Researcher: The binder covers a patch of strands and connecting loops on a VOC domain-containing protein.

The target sequence is MALELGMITIDCTSPQDLAGFWTAALGVTVEGDYGPFVILARPETGGPALAFQQVPEPRTGKNRVHVDFSSPDPETEVRRLVSLGATEQSRHRQPGVAWTVLTDPEGNEFCVAEAGGH

The starting minibinder is SEFRPQEVDPASEEDMRRFVAWLYEQAKAGAPKEHLRRVLRFVLRMQPSLEREVERVFEELAQ

Predicted structure:
């Protein structure tokens, strides 16, 4: 097996604006700003880098890819992300698991769940 | 006067041609090769007509 997930590239209208949100959200820096293409540093904890590429088409409809995050204190993180420009969409609870669905400033959905959740 | 990549319109072939010229200078100046390869693939997806210009930059990165 020789595949590694190195980068997730997100189509957007403003790479600089979206990078501003995600650098603050994830505690990473911009590794390269090439104008219509922006690359973030990889998290020190591992996982892929994010990148943003400018496309002329506006976003319509829901994500076809959904990114999930976990946190030991999801309520605090949700409030922080909203203060940075995310929008809370919904909250969910099931036996042994809870998560919140948010959107980034360009409307891409993502989740924040309790650490240790499945 | 100074080229600003943040002002590039990816739908404009003329803007993207200038952008490729700027990327060539970044390659010569030692910008990270893995970054530039990803950006060049983006250029080809948006403006396939610039294949020759993009090839020049890939050749620079291969040295």
């Amino acid at each position: 097996m020789a595949l590694e997930l190195g980068m997730i590239t997100i189509d957007c209208t403003s790479p600089q604006d979206l990078a501003g949100f995600w650098t603050a959200a994830l505690g990473v820096t911009v590794e390269g700003d090439y104008g219509p293409f922006v690359i973030l540093a990889r998290p020190e904890t591992g996982g892929p880098a994010l990148a943003f590429q400018q496309v002329p088409e506006p976003r319509t409809g829901k994500n076809r890819v959904h990114v999930d995050f976990s946190s030991p204190d999801p309520e605090t993180e949700v409030r922080r992300l909203v203060s940075l420009g995310a929008t809370e969409q919904s909250r969910h609870r099931q036996p042994g698991v809870a998560w919140t669905v948010l959107t980034d400033p360009e409307g891409n959905e993502f989740c924040v769940a309790e650490a240790g959740g499945h | 006067s100074e080229f600003r990549p943040q002002e590039v319109d990816p739908a404009s072939e003329e803007d993207m041609r200038r952008f490729v010229a700027w990327l060539y200078e970044q390659a010569k100046a030692g910008a990270p090769k893995e970054h530039l390869r990803r950006v060049l693939r983006f250029v080809l997806r948006m403006q396939p007509s610039l294949e020759r210009e993009v090839e020049r930059v890939f050749e620079e990165l291969a040295q």

What lies against that patch?

Modeller: Mainly the binder's first two helices and opening loop, which gather around target Y34, G35, P36 and F37 and reach toward E31 and Q53 to P56. All structures and effects here come from computation, not experiment. Each variant is compared with the template, the best design so far.

Researcher: Is F19Y predicted to reduce binding?

Modeller: No, binding holds. In helix 1, either ring rests against target Y34 and P36. The tyrosine hydroxyl adds a hydrogen bond to the Y34 backbone, but without a clear gain, so the template stays.

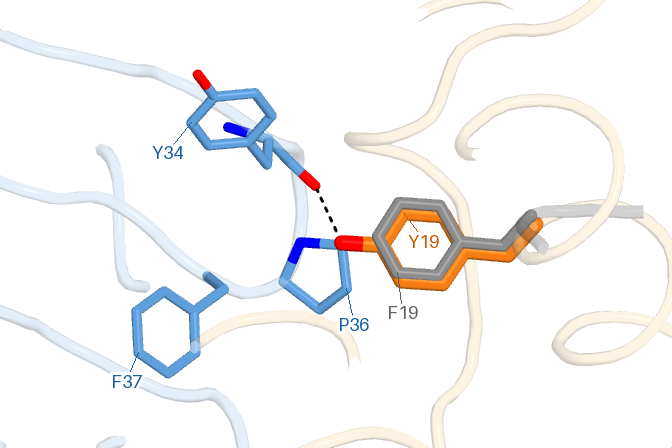
F19Y beside target Y34, P36 and F37, with the old side chain gray, the new one orange and target residues blue. In every panel, a dashed line is a polar contact in that particular model; the description keeps to bonds found in a majority of the models.

Researcher: Is W22T expected to enhance or reduce affinity?

Modeller: To reduce it sharply. Binder W22, in helix 1, lies against target Y34, and with threonine no reliable complex emerges. A small polar side chain probably cannot replace that broad aromatic surface.

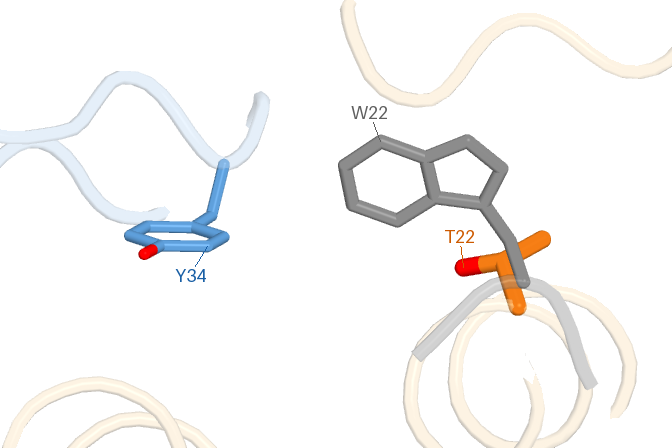
W22T beside target Y34.

Researcher: Is Q6H/F42L a predicted upgrade?

Modeller: No, a large downgrade, with no dependable binding pose. Binder Q6, in the opening loop, hydrogen-bonds to target D33 and touches Q16 and G35. Binder F42, in helix 2, covers target P36, F37 and Q53. Losing that ring may be costly, but the two effects cannot be separated.

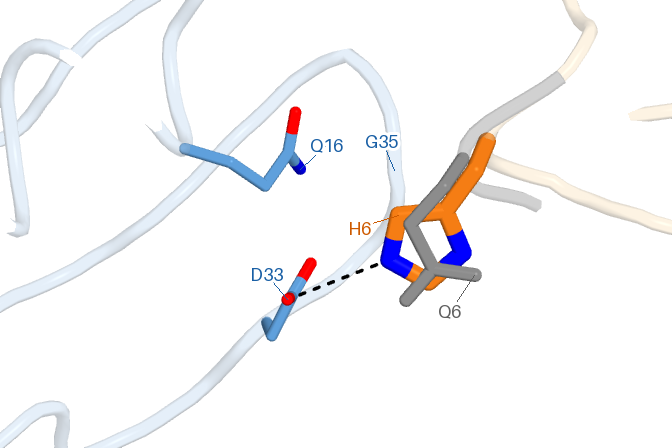
Q6H near target Q16, D33 and G35.

Researcher: So if I introduce M46I, does modelled binding go down?

Modeller: No, it holds steady. Both hydrophobic side chains reach target P56 from helix 2, although binder R45 loses its hydrogen bond to target Q53. The template keeps methionine.

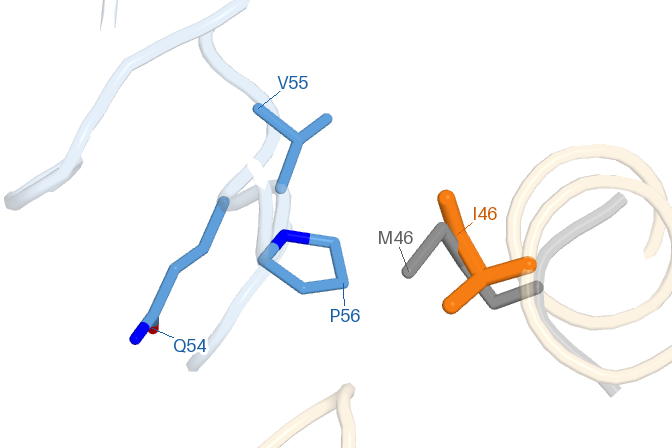
M46I near target Q54, V55 and P56.

Researcher: Does F42Y represent an improvement in predicted binding?

Modeller: Yes, an improvement. The ring still covers target P36, F37 and Q53, and now also meets Q54 and hydrogen-bonds to its backbone. The hydroxyl seems to add a polar anchor without sacrificing packing. This variant becomes the template.

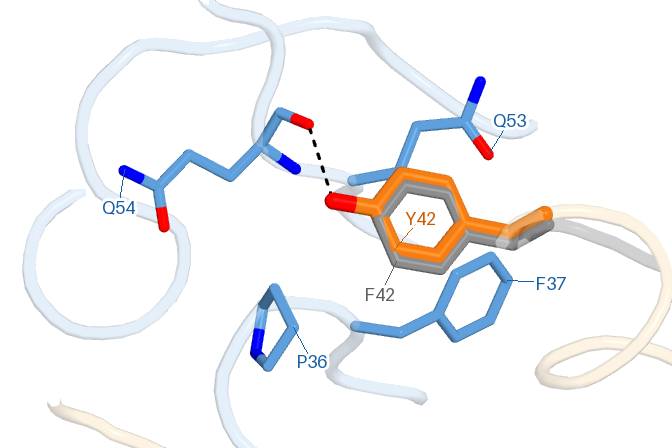
F42Y among target P36, F37, Q53 and Q54.

Researcher: Can you tell me whether P10V/A31N/P32F/L36M damages the modelled interface?

Modeller: Yes, binding likely suffers badly. In the binder's loops, V10 extends proline's contact with target Q54 to P36 and V55, and F32 leans on target Y34, which proline only grazed. But N31 gives up alanine's faint touch on Y34, and M36, in helix 2, loses leucine's packing there. Binder W22 also leaves Y34, H35 loses its hydrogen bond to it, and V8 leaves target P36. The loosened grip on Y34 may explain the drop, though no single substitution can be blamed.

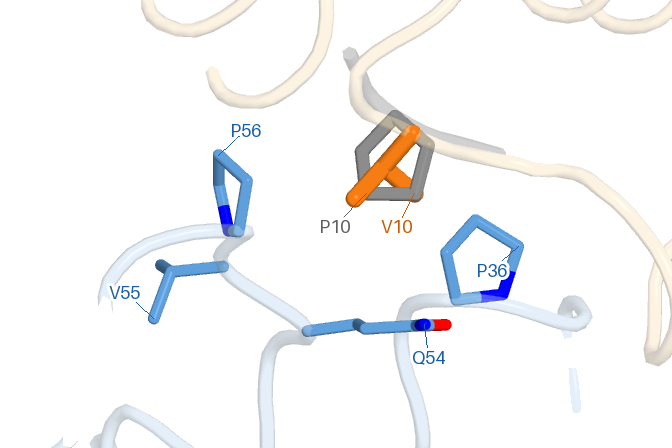
P10V near target P36, Q54, V55 and P56.

Researcher: Does A31I reduce predicted binding?

Modeller: No, it is about level. The larger side chain reaches target Y34 from the loop between helices 1 and 2, but binder L36 loses its own contact with that ring. The exchange may cancel out, and the template stays.

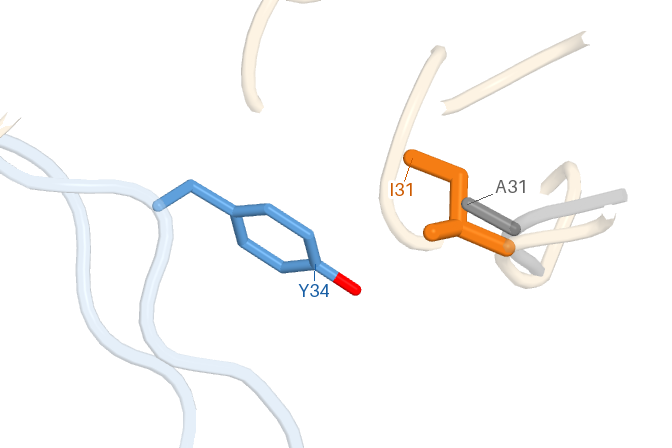
A31I beside target Y34.

Researcher: Is H35V/M46F expected to be affinity-enhancing or affinity-reducing?

Modeller: Strongly reducing, and the binder cannot be placed with confidence. Binder H35, in helix 2, hydrogen-bonds to target E31 and Y34 and nestles against them and I39. Valine cannot make those side-chain bonds. Phenylalanine might also fit poorly where M46 meets target V55 and P56, so either substitution could be responsible.

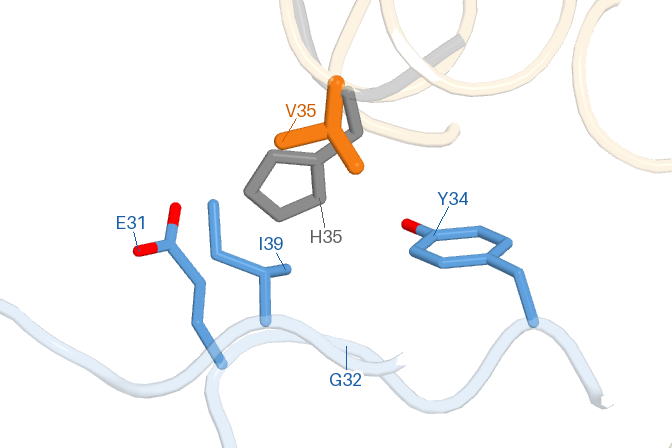
H35V near target E31, G32, Y34 and I39.

Researcher: Is A11S/P32N an upgrade in the predictions?

Modeller: No, more of a sidegrade. In the opening loop, serine touches target P56 as alanine did, while asparagine, like proline, only brushes target Y34. These peripheral positions appear to tolerate small polar residues, but neither substitution is kept.

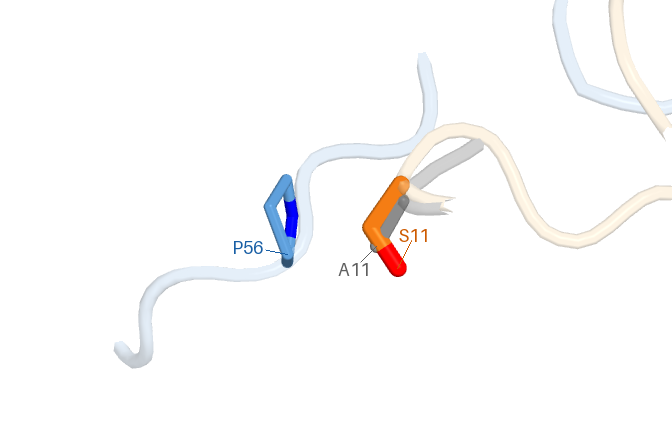
A11S beside target P56.

Researcher: If I introduce H35Y/M46L, does computed binding go down?

Modeller: Yes, it drops. Binder Y35 keeps histidine's packing and its hydrogen bond to target E31, but not the bond to Y34. Binder L46 still reaches target P56 but no longer V55. Either loss could matter.

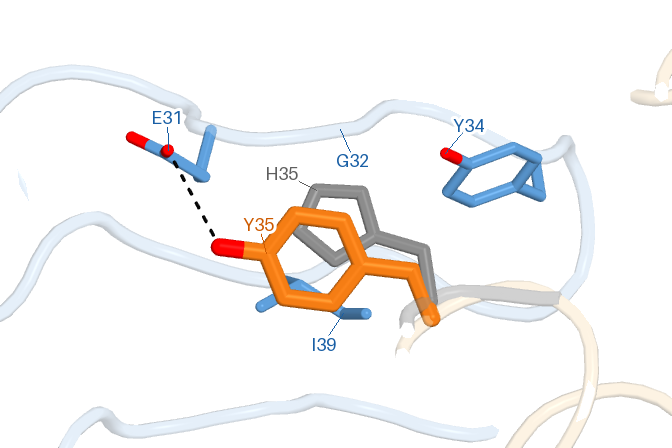
H35Y near target E31, G32, Y34 and I39.

Researcher: Does A31I/L44E improve predicted binding?

Modeller: Yes, it does, and both substitutions enter the template. Binder I31 again meets target Y34 while L36 loses it. Since A31I alone was neutral, L44E appears to contribute, by itself or together with I31. Position 44, in helix 2, makes no lasting contact with the target as either residue, so the contacts do not explain the gain.

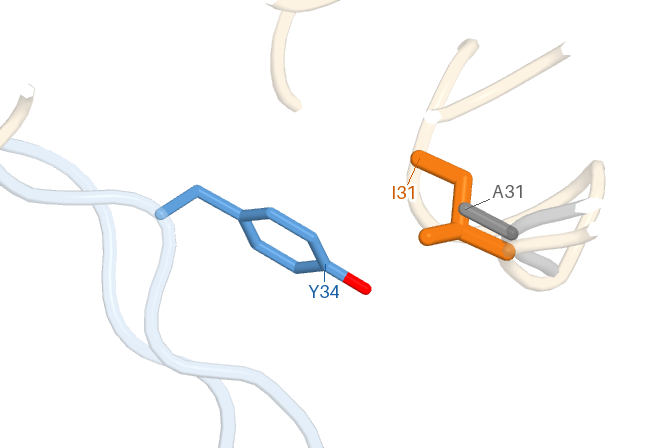
A31I next to target Y34.

Researcher: Would F19M/L23K/R38Q/Y42F damage the predicted interface?

Modeller: Yes, binding likely suffers severely, and no trustworthy pose remains. In helix 1, the ring against target Y34 and P36 disappears, and a charge replaces L23, which skimmed Y34. In helix 2, glutamine replaces the arginine lying on target M7 and F37, and Y42F removes the hydroxyl that bonded to the Q54 backbone. That reversal probably costs something, but the starting design had F42, so it is unlikely to be the whole cause.

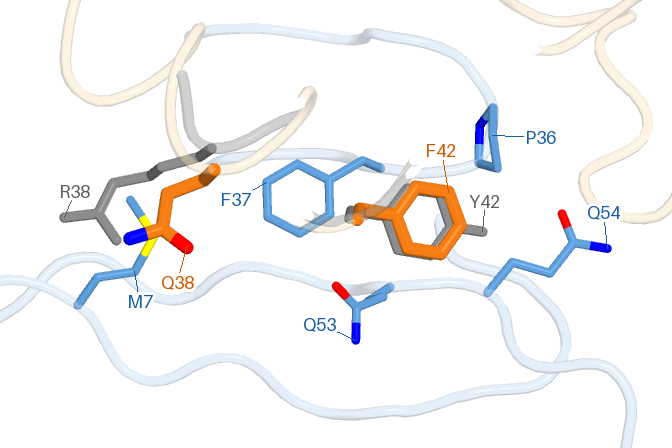
Y42F and R38Q near target M7, P36, F37, Q53 and Q54.

Researcher: Does Q6E/F19Y/Q26R/E51K reduce modelled binding?

Modeller: No, it increases it, and all four are carried forward. In helix 1, R26 hydrogen-bonds to the backbone of target D33 and lies against Y34, where glutamine had no stable contact. Binder Y19 bonds to the Y34 backbone and keeps P36, though it no longer packs against Y34. Binder E6 gives up glutamine's bond to D33 and only grazes the target, and position 51, in helix 3, stays out of contact. Elsewhere, binder P5 gains target G35 and V8 loses P36. The long reach of R26 is a plausible contributor, since F19Y alone was neutral earlier, but no variant isolates it.

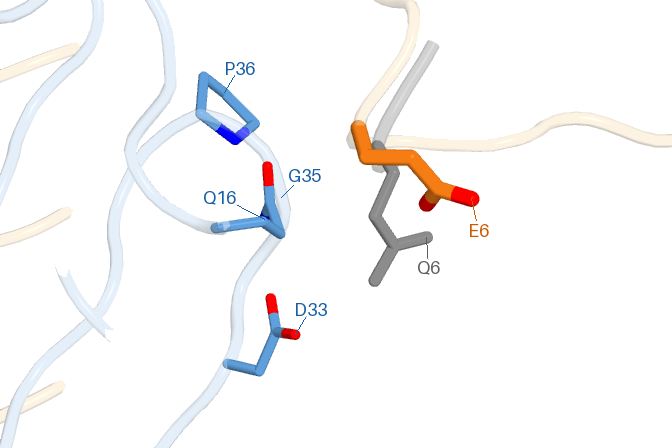
Q6E near target Q16, D33, G35 and P36.

Researcher: Is P10N/I31L expected to enhance or reduce affinity?

Modeller: To reduce it greatly, leaving no credible bound arrangement. Binder P10 rests on target Q54, and I31 on target Y34. Losing proline may loosen the opening loop, or leucine's different branching may fit poorly. The pair does not tell us which.

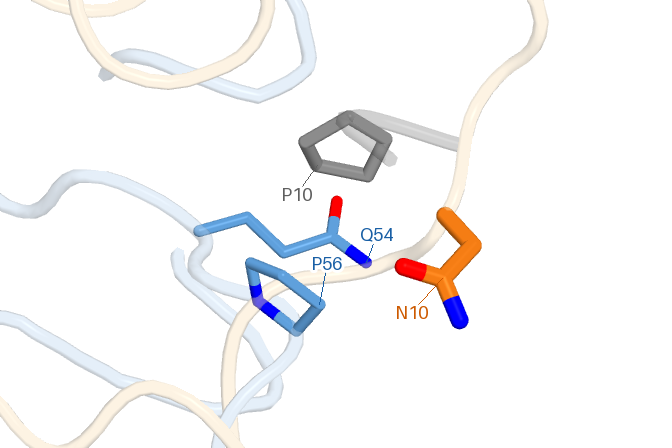
P10N near target Q54 and P56, with the variant laid onto the earlier design's pose.

Researcher: Is R38V a predicted upgrade?

Modeller: No, a sidegrade. Valine keeps the contact with target F37 but loses M7, while binder Y19 regains its packing against target Y34. Arginine's charge therefore seems dispensable here, though the template retains it.

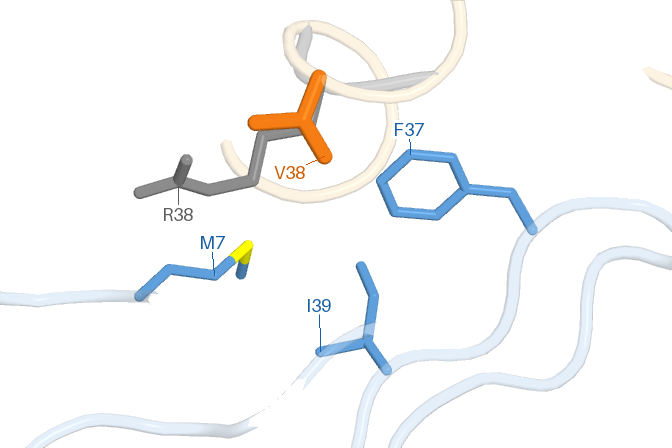
R38V near target M7, F37 and I39.

Researcher: So if I introduce Y19K, does predicted binding go down?

Modeller: Yes, steeply, and the binder has no convincing placement. Binder Y19 covers target P36 and bonds to the Y34 backbone. Phenylalanine did about as well without that bond, so the likelier problem is replacing a ring with a flexible, charged chain.

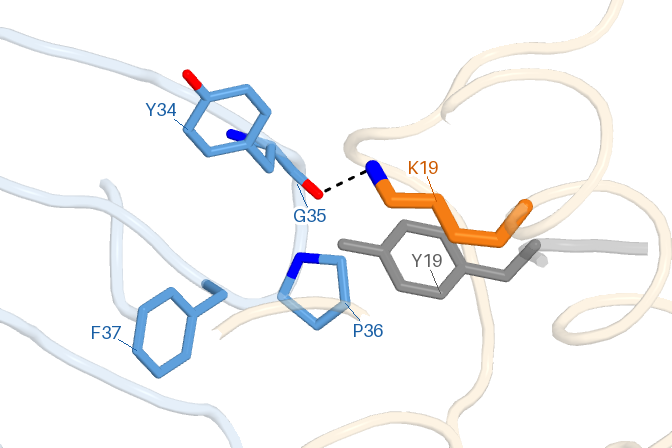
Y19K near target Y34, G35, P36 and F37.

Researcher: Which design is best overall?

Modeller: The one carrying Q6E/F19Y/Q26R/A31I/F42Y/L44E/E51K. It has a confidently modelled interface and is predicted to bind far better than the start.

Its sequence is SEFRPEEVDPASEEDMRRYVAWLYERAKAGIPKEHLRRVLRYVERMQPSLKREVERVFEELAQ

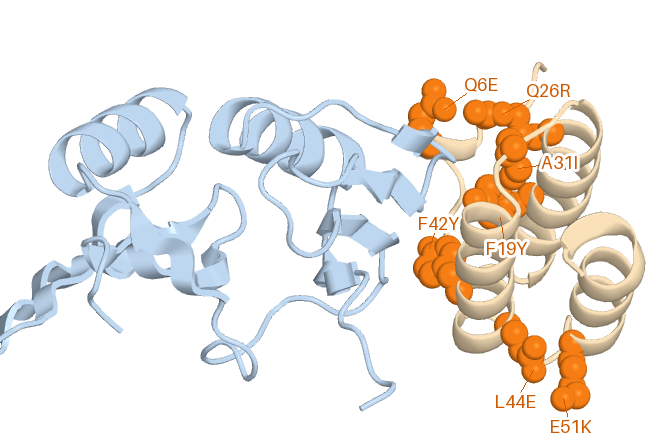
The final complex, with the target pale blue, the binder pale orange and side chains that differ from the start as orange spheres.

Researcher: What does this target want from a binder?

Modeller: The predictions favor enclosing target Y34 and P36, with binder W22 and an aromatic ring at 19, supported by V39 against target Y34 and F37. They favor tyrosine at 42, which covers P36 and F37 while bonding to the Q54 backbone. Binder H35, bonding to target E31 and Y34, and P10, resting on Q54, look worth keeping, although they were only replaced in combinations. Binder R26, I31 and E44 belong to improved variants without being shown to help alone.

There is more freedom at binder 38, which accepts valine, at 46, which accepts isoleucine, and at 11 and 32, which accept small polar residues. The predictions argue against a small polar residue at 22, lysine at 19, and combinations that loosen the hold on target Y34. An extra contact or hydrogen bond does not by itself guarantee better predicted binding.